User: The target is a TusA family sulfurtransferase from Vampirovibrio: MSESSLPKPVKSLDLRQTKCPLNFVQTKLALEKLALGQVLEVWILSEAESALNIPKSIAQEGHTVIQTVNELNGSQKLWIERCK

The starting nanobody, numbered sequentially along its chain: QVQLVESGGGSVQAGGSLRLSCAASGQTDDIELYGWFRQAPGKEREGVAALIPSDGGTYYADSVKGRFTVSLDNAKNTVYLQMNSLKPEDTALYYCAALTDDDDDETFEQQFNYWGQGTQVTVSA

Backbone model:
């Protein structure tokens, strides 16, 4: 029940062509526009440095990555819940 | 309805400094993010630095950290990029860009909406 009952994203952000620092900054701004508990979907490349850096940086800002899905096309989909 | 005009580009020897300016006009209160980008011949355009006007937060690409500084003069609506310890690989056309949120908040496909025409920076060995 827990994984299948996760809240659905209310917004989606495609950062597969966006590098640091703008990938993190755009994620931060998008989360700040959500209500607490709402979820942002973020697309990144699975093997890019951003696949490690965005989850780490977002956690340092106090938000939670509640799901990560790797796609066969080399993309990775993050669901990030605004916690603060 | 934002306009951005860059200035301050030029030629300098490696190790030198330049300061770029980006004068913003129009509905500048709507700007949520300023960005500096650069594009060298044959390469993809890349973000170099960013500044959030509302809290003054600044962010840098790893390749320029410690050498470049972005700042904002709110009274003049002008964003600066101070570039120190310049290297030949910093040679590029530099663009100022601004992001505004004019979506209805149902779909977030934010891109930088406004761009300057660019200013050339050339760093000689």

Advisor: Every structure and binding effect here is computed, not measured.

User: The binder's Phe108, in CDR3, rests against target Lys11, Leu13 and Ala30. Does Phe108→Thr tend to improve or spoil binding?

Advisor: Neither, as predicted, so the starting design stays the running best. Threonine only grazes target Lys11, which suggests the ring's packing adds little.

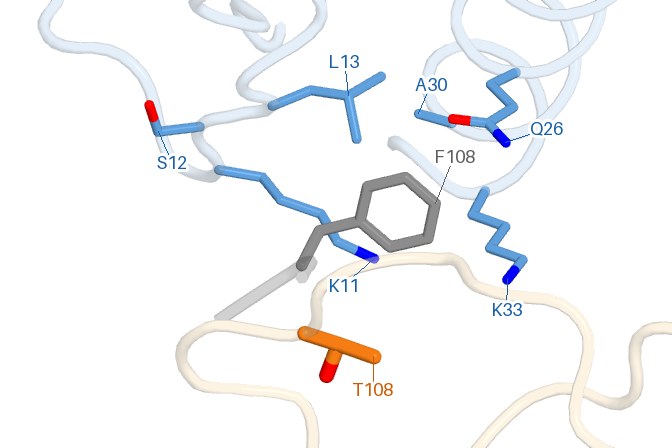
Phe108→Thr near target Lys11, Leu13 and Ala30, with the old side chain gray, the new one orange and target residues blue. These views use one predicted model apiece and draw its polar contacts as dashes; only those that persist from model to model count as bonds in the text.

User: In CDR2, Ile52 covers target Val25, Lys28 and Leu29, and Tyr59 covers Pro21, Phe24 and Val25. In CDR3, Asp101 pairs with target Lys33, and Asp105 has a backbone hydrogen bond to Lys11. Should Ile52→Leu/Tyr59→Phe/Asp101→Phe/Asp105→Tyr bind worse than the running best?

Advisor: No, it is predicted to bind about the same and is not kept. Leu52, Phe59 and Tyr105 preserve the old contacts. Phe101 trades a salt bridge for packing against target Leu29, Ala30 and Lys33, perhaps an even exchange.

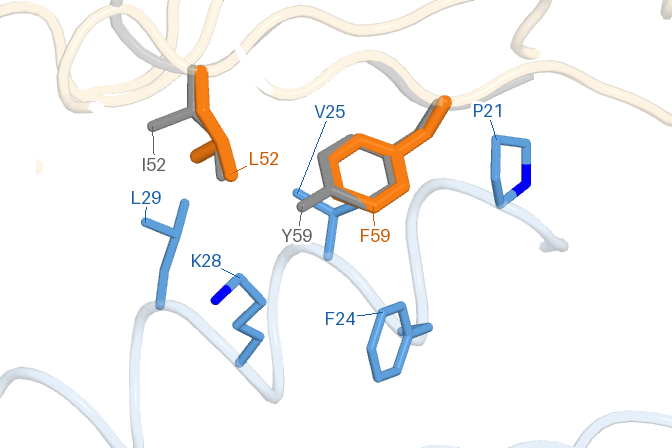
Tyr59→Phe and Ile52→Leu near target Pro21, Phe24, Val25, Lys28 and Leu29.

User: The binder's Glu32, in CDR1, pairs with target Lys33. Ala50 in CDR2 grazes target Leu22, and Glu106 in CDR3 grazes Val10 and Lys11. Up, down or flat for Glu32→Trp/Ala50→Ile/Tyr59→Leu/Glu106→Tyr?

Advisor: Down, in the prediction, with no reliable placement on the target. Losing the salt bridge or the ring at 59 could contribute, but the swaps cannot be separated.

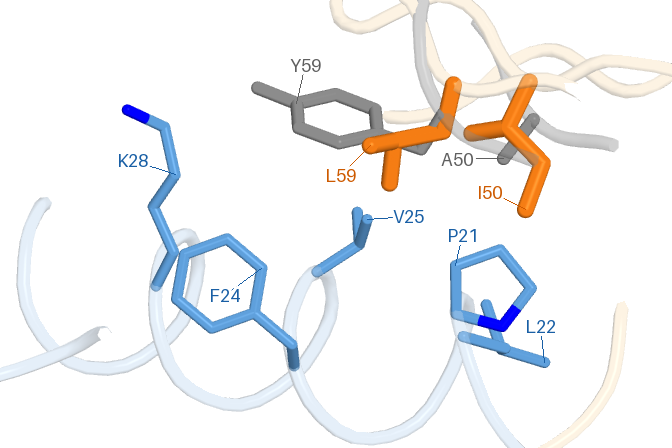
Tyr59→Leu and Ala50→Ile near target Pro21, Leu22, Phe24 and Val25.

User: Leu33 in CDR1 lies against target Val25 and Leu29, and Asp55 in CDR2 brushes Lys28. Does Leu33→Gly/Ile52→Met/Asp55→Tyr/Phe108→Gln help or harm binding?

Advisor: It is predicted to harm it greatly, and the pose is uncertain. Glycine removes a side chain that covers the target's hydrophobic helix face, one possible cause.

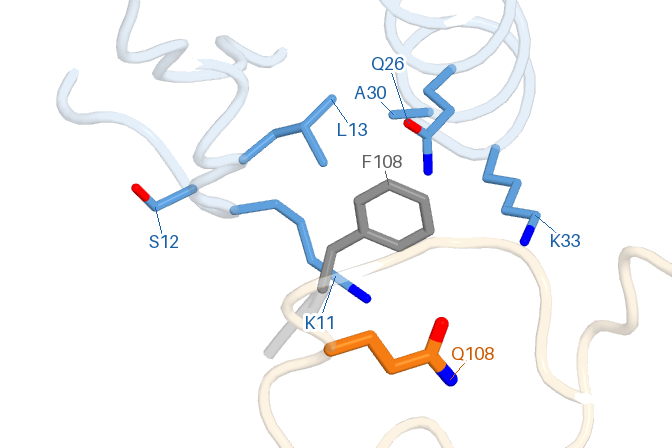
Phe108→Gln near target Lys11, Leu13 and Ala30, with the variant laid onto the earlier pose.

User: Should Leu33→Asn/Tyr59→Asn/Asp101→Asn, which alters two packing residues and a partner of target Lys33, bind worse than the running best?

Advisor: Yes, it is expected to bind worse, with no dependable pose. Polar amides probably suit the greasy surface around target Val25 poorly, and Asn101 cannot form a salt bridge.

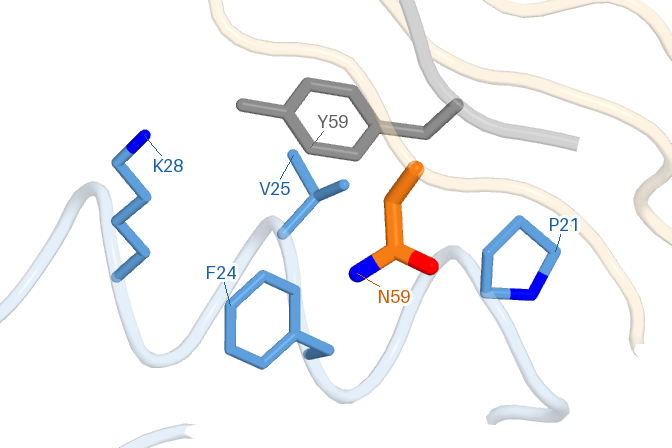
Tyr59→Asn near target Pro21, Phe24 and Val25.

User: Thr107 in CDR3 has no lasting target contact. Up, down or flat for Thr107→Tyr?

Advisor: Flat, as computed. The ring settles against target Ser12, apparently too small a gain to matter, and the starting design stays.

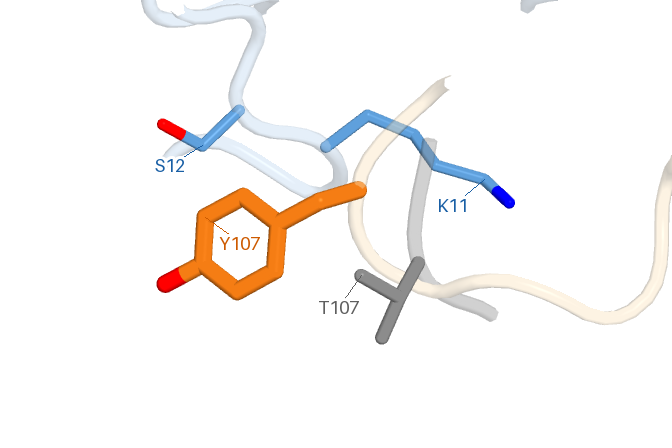
Thr107→Tyr near target Lys11 and Ser12.

User: Gln110 in CDR3 has a backbone hydrogen bond to target Gln26. Does Thr107→Tyr/Phe108→Thr/Gln110→Gly improve or spoil binding?

Advisor: It improves predicted binding and becomes the running best. Tyr107 packs against target Ser12 and Asp14 and hydrogen-bonds to Asp14. Thr108 pairs backbone to backbone with Ser12 and Asp14, while Gly110 makes backbone bonds to Asp14 and Thr18. CDR3 seems to zip onto the target's strand edge. The first two swaps were neutral alone, so glycine's flexibility may permit this, though it could need the other two.

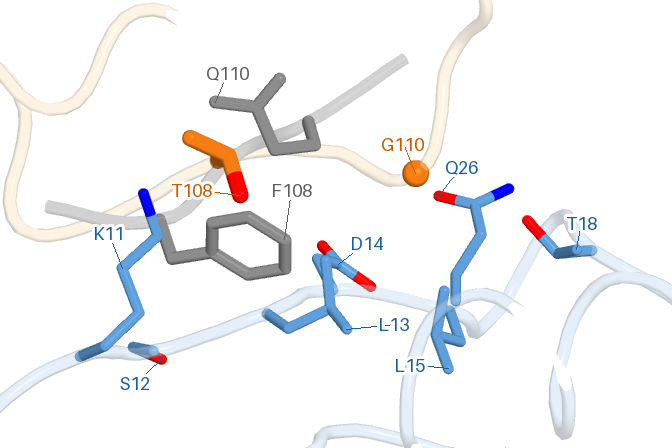
Phe108→Thr and Gln110→Gly near target Ser12, Asp14 and Thr18, with the old binder laid onto the new pose.

User: Glu109 in CDR3 sits close to target Asp14. Should Glu109→Thr bind worse than the running best?

Advisor: No, it is predicted to bind better and is carried forward. Threonine only brushes target Leu13, Asp14, Leu15 and Thr18, so the gain probably comes from removing repulsion between two acids. Gly110 also gains a backbone bond to target Gln26.

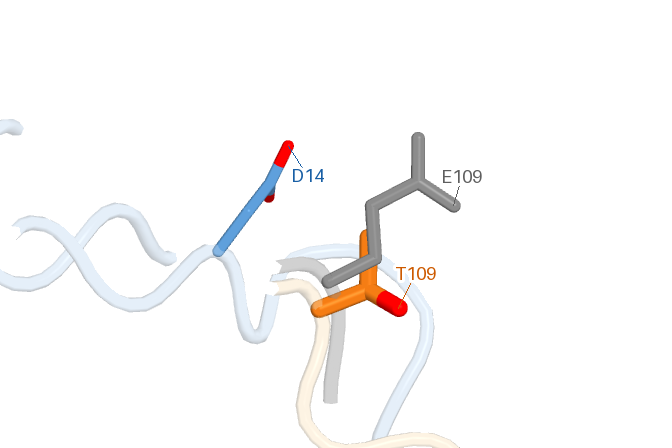
Glu109→Thr beside target Asp14.

User: Leu33 now rests on target Val25, and Asp55 pairs with Lys28 near the target's Glu32. Tyr107 and Thr108 hold the strand. Up, down or flat for Leu33→Phe/Asp55→Thr/Tyr107→Ile/Thr108→Lys?

Advisor: Sharply down, by prediction, with no trustworthy pose. The swaps remove a salt bridge and the tyrosine that bonds to target Asp14, and may put a positive charge near Lys11. Any of these could matter.

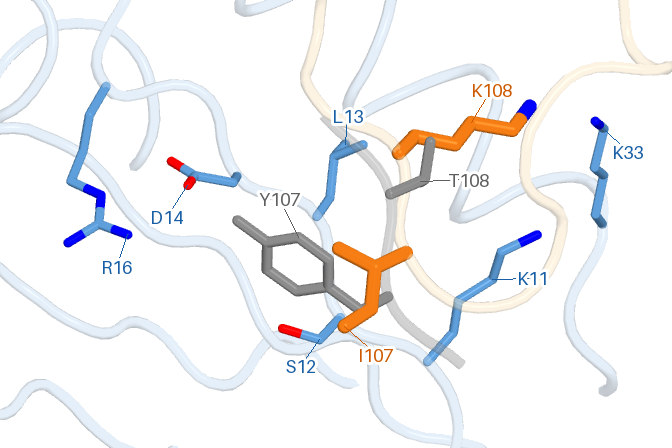
Thr108→Lys and Tyr107→Ile near target Lys11, Ser12, Leu13 and Asp14.

User: In CDR3, Asp105 and Glu106 make backbone bonds to target Lys11 and Ser12, respectively, and Gln111 grazes Thr18 and Gln26. Does Asp105→Pro/Glu106→Gly/Tyr107→Asp/Gln111→Glu help or harm binding?

Advisor: It harms predicted binding. Both backbone bonds vanish, and Asp107 loses hold of target Asp14, which may repel it. The weakened grip on the strand is the likely cost.

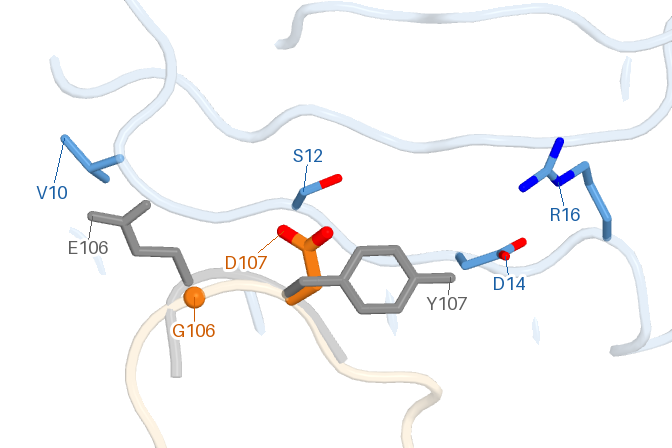
Tyr107→Asp and Glu106→Gly near target Val10, Ser12 and Asp14.

User: Ala50 now rests on target Val25, while Ser54 in CDR2 and Asp104 in CDR3 have no steady partner. Should Ala50→Tyr/Ser54→His/Asp104→Ser/Gln111→Glu bind worse than the running best?

Advisor: No, it is modelled to bind better and becomes the running best. Tyr50 packs against target Pro21 and Leu22, His54 hydrogen-bonds to the target's Glu32, and Ser104 makes a backbone bond to Lys11. Glu111 has no stable contact. The ring plausibly fills hydrophobic space, but this variant alone cannot assign credit.

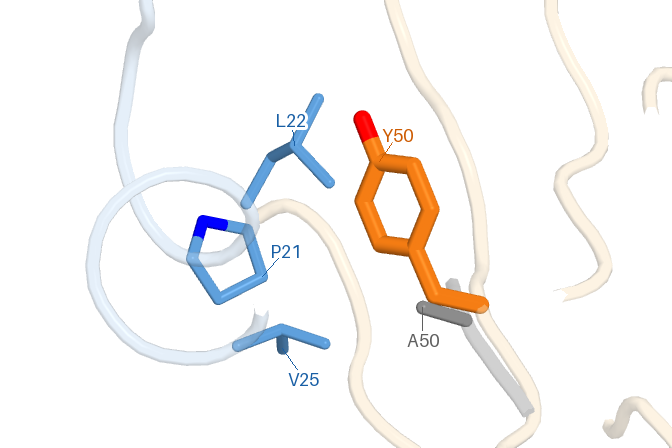
Ala50→Tyr near target Pro21, Leu22 and Val25.

User: Asp55 pairs with target Lys28, Gly110 bonds to Gln26, and Asp102 in CDR3 has no steady contact. Up, down or flat for Asp55→Lys/Asp102→Thr/Gly110→Ser?

Advisor: Far down, as computed. Ser110 keeps its bond, but the salt bridge goes, His54 releases target Glu32, and Tyr107 releases Asp14. Charge reversal beside target Lys28, or a side chain at 110 shifting the loop, could be responsible.

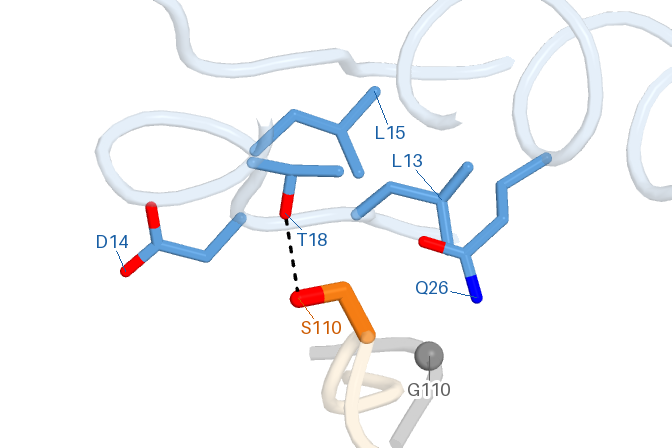
Gly110→Ser near target Asp14, Thr18 and Gln26.

User: Leu33, Tyr50 and Tyr59 together cover the target's helix from Pro21 to Leu29. Does Leu33→Tyr/Tyr50→Arg/Tyr59→Phe improve or spoil binding?

Advisor: It badly spoils predicted binding, and no convincing pose emerges. Phe59 was tolerated in an earlier combination, so suspicion falls more on extra bulk at 33 or charge at 50.

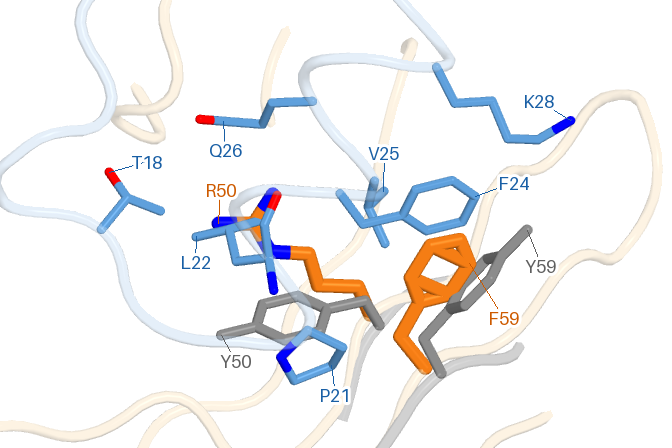
Tyr59→Phe and Tyr50→Arg near target Pro21, Leu22, Phe24 and Val25, with the variant laid onto the earlier pose.

User: Should Tyr50→Val alone, replacing the ring against target Pro21 and Leu22, bind worse than the running best?

Advisor: Yes, far worse in the prediction. Valine only skims target Leu22 and Val25. This isolates position 50, where being hydrophobic seems insufficient without the ring's reach.

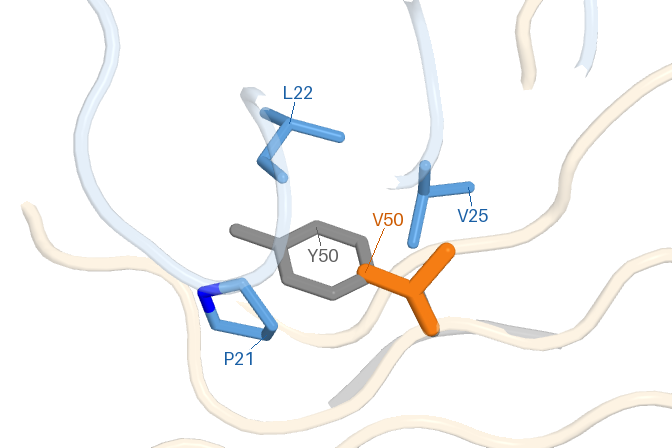
Tyr50→Val near target Pro21, Leu22 and Val25.

User: Asp105 now grazes target Lys11, and Thr109 lightly meets Asp14 and its surroundings. Up, down or flat for Tyr50→Ala/Asp105→Gly/Thr109→Asn?

Advisor: Down, as modelled. Gly105 gains a backbone bond to target Lys11 and Asn109 stays in light contact, but Ala50 falls short of Pro21. The missing ring is the likeliest cause.

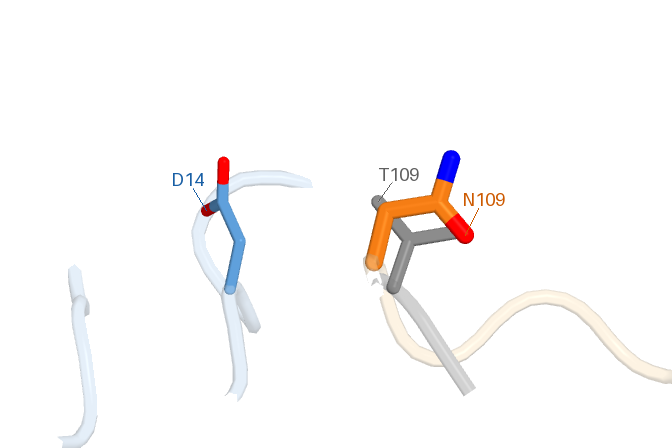
Thr109→Asn beside target Asp14.

User: His54 hydrogen-bonds to the target's Glu32. Does His54→Asn help or harm binding?

Advisor: Neither, by prediction, and histidine stays. Asparagine makes no lasting contact, so that bond appears dispensable.

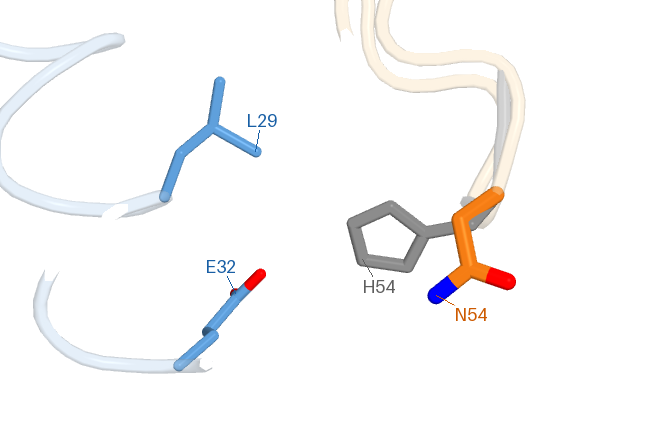
His54→Asn near target Leu29 and Glu32.

User: Should Tyr50→Ala/His54→Ser/Gly110→Gln, restoring starting residues opposite target Pro21, Glu32 and Gln26, bind worse than the running best?

Advisor: Yes, it is expected to bind much worse. Ala50 makes only faint contact and Ser54 none that lasts. Gln110 leans on target Leu13, while Tyr107 slips from Asp14 to Ser12. That grip was also lost with Ser110, suggesting the loop needs glycine here, beyond the likely cost of losing Tyr50.

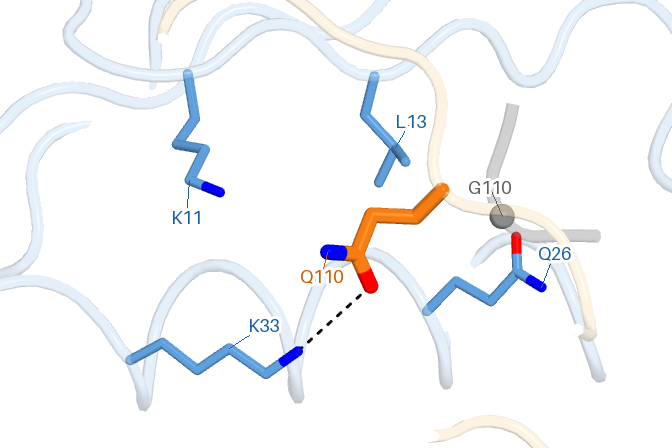
Gly110→Gln near target Leu13 and Gln26.

User: Leu99 in CDR3 brushes target Gln26, and Glu106 pairs with Ser12's backbone. Up, down or flat for Tyr50→Asn/His54→Phe/Leu99→Glu/Glu106→Asp?

Advisor: Steeply down, as predicted. Asp106 keeps the pairing, Glu99 bonds to target Gln26, and binder Asp103 gains a salt bridge to Lys33. Phe54 finds no partner, and Asn50 meets target Leu22 and Val25 but misses Pro21. The new polar contacts apparently cannot replace the ring.

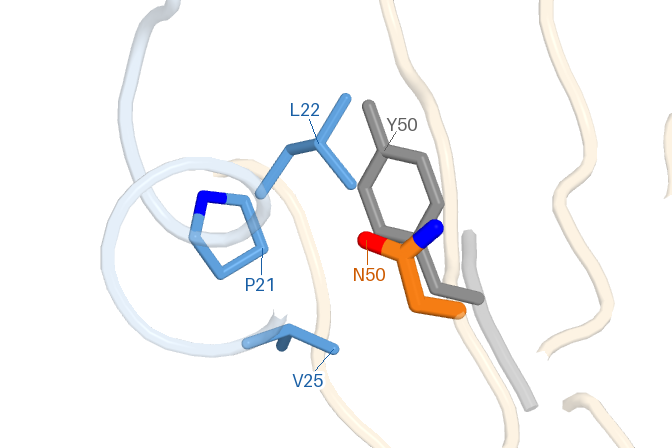
Tyr50→Asn near target Pro21, Leu22 and Val25.

User: Which design is best overall?

Advisor: The one carrying Ala50→Tyr/Ser54→His/Asp104→Ser/Thr107→Tyr/Phe108→Thr/Glu109→Thr/Gln110→Gly/Gln111→Glu. It is predicted to bind far better than the starting design, with moderate confidence in its interface.

Its sequence: QVQLVESGGGSVQAGGSLRLSCAASGQTDDIELYGWFRQAPGKEREGVAYLIPHDGGTYYADSVKGRFTVSLDNAKNTVYLQMNSLKPEDTALYYCAALTDDDSDEYTTGEFNYWGQGTQVTVSA

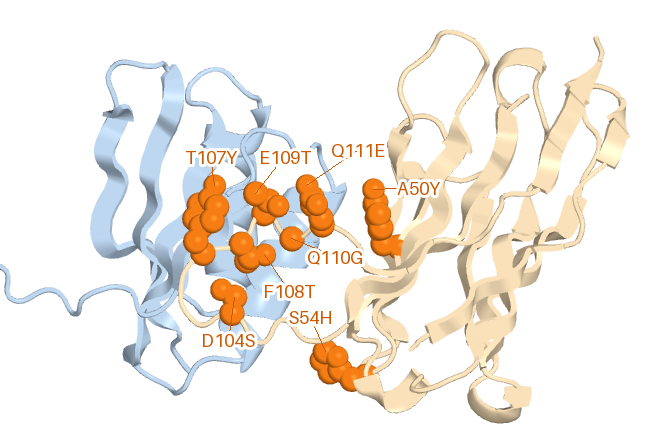
The final complex, with the target pale blue, the binder pale orange and side chains that differ from the start as orange spheres.

User: What does this target want from a binder?

Advisor: The predictions favor covering two surfaces. The target's hydrophobic helix face, from Pro21 to Leu29, takes binder Leu33, Tyr50, Ile52, Tyr59 and Phe112. The evidence is clearest for a large ring at 50. Leucine at 33 and an aromatic at 59 also look preferred, though neither was changed alone.

The target's strand, from Lys11 to Asp14, favors backbone pairing with binder positions 106 and 108, supported by Tyr107, an uncharged residue at 109 and probably glycine at 110. Around the rim, binder Glu32 and Asp55 supply acids for target Lys33 and Lys28, while the hydrogen bond from position 54 seems optional.

The predictions argue against small or charged residues at 50 and acids beside target Asp14. Less certainly, they disfavor replacing Leu33, adding a side chain at 110, or putting a positive charge opposite target Lys28.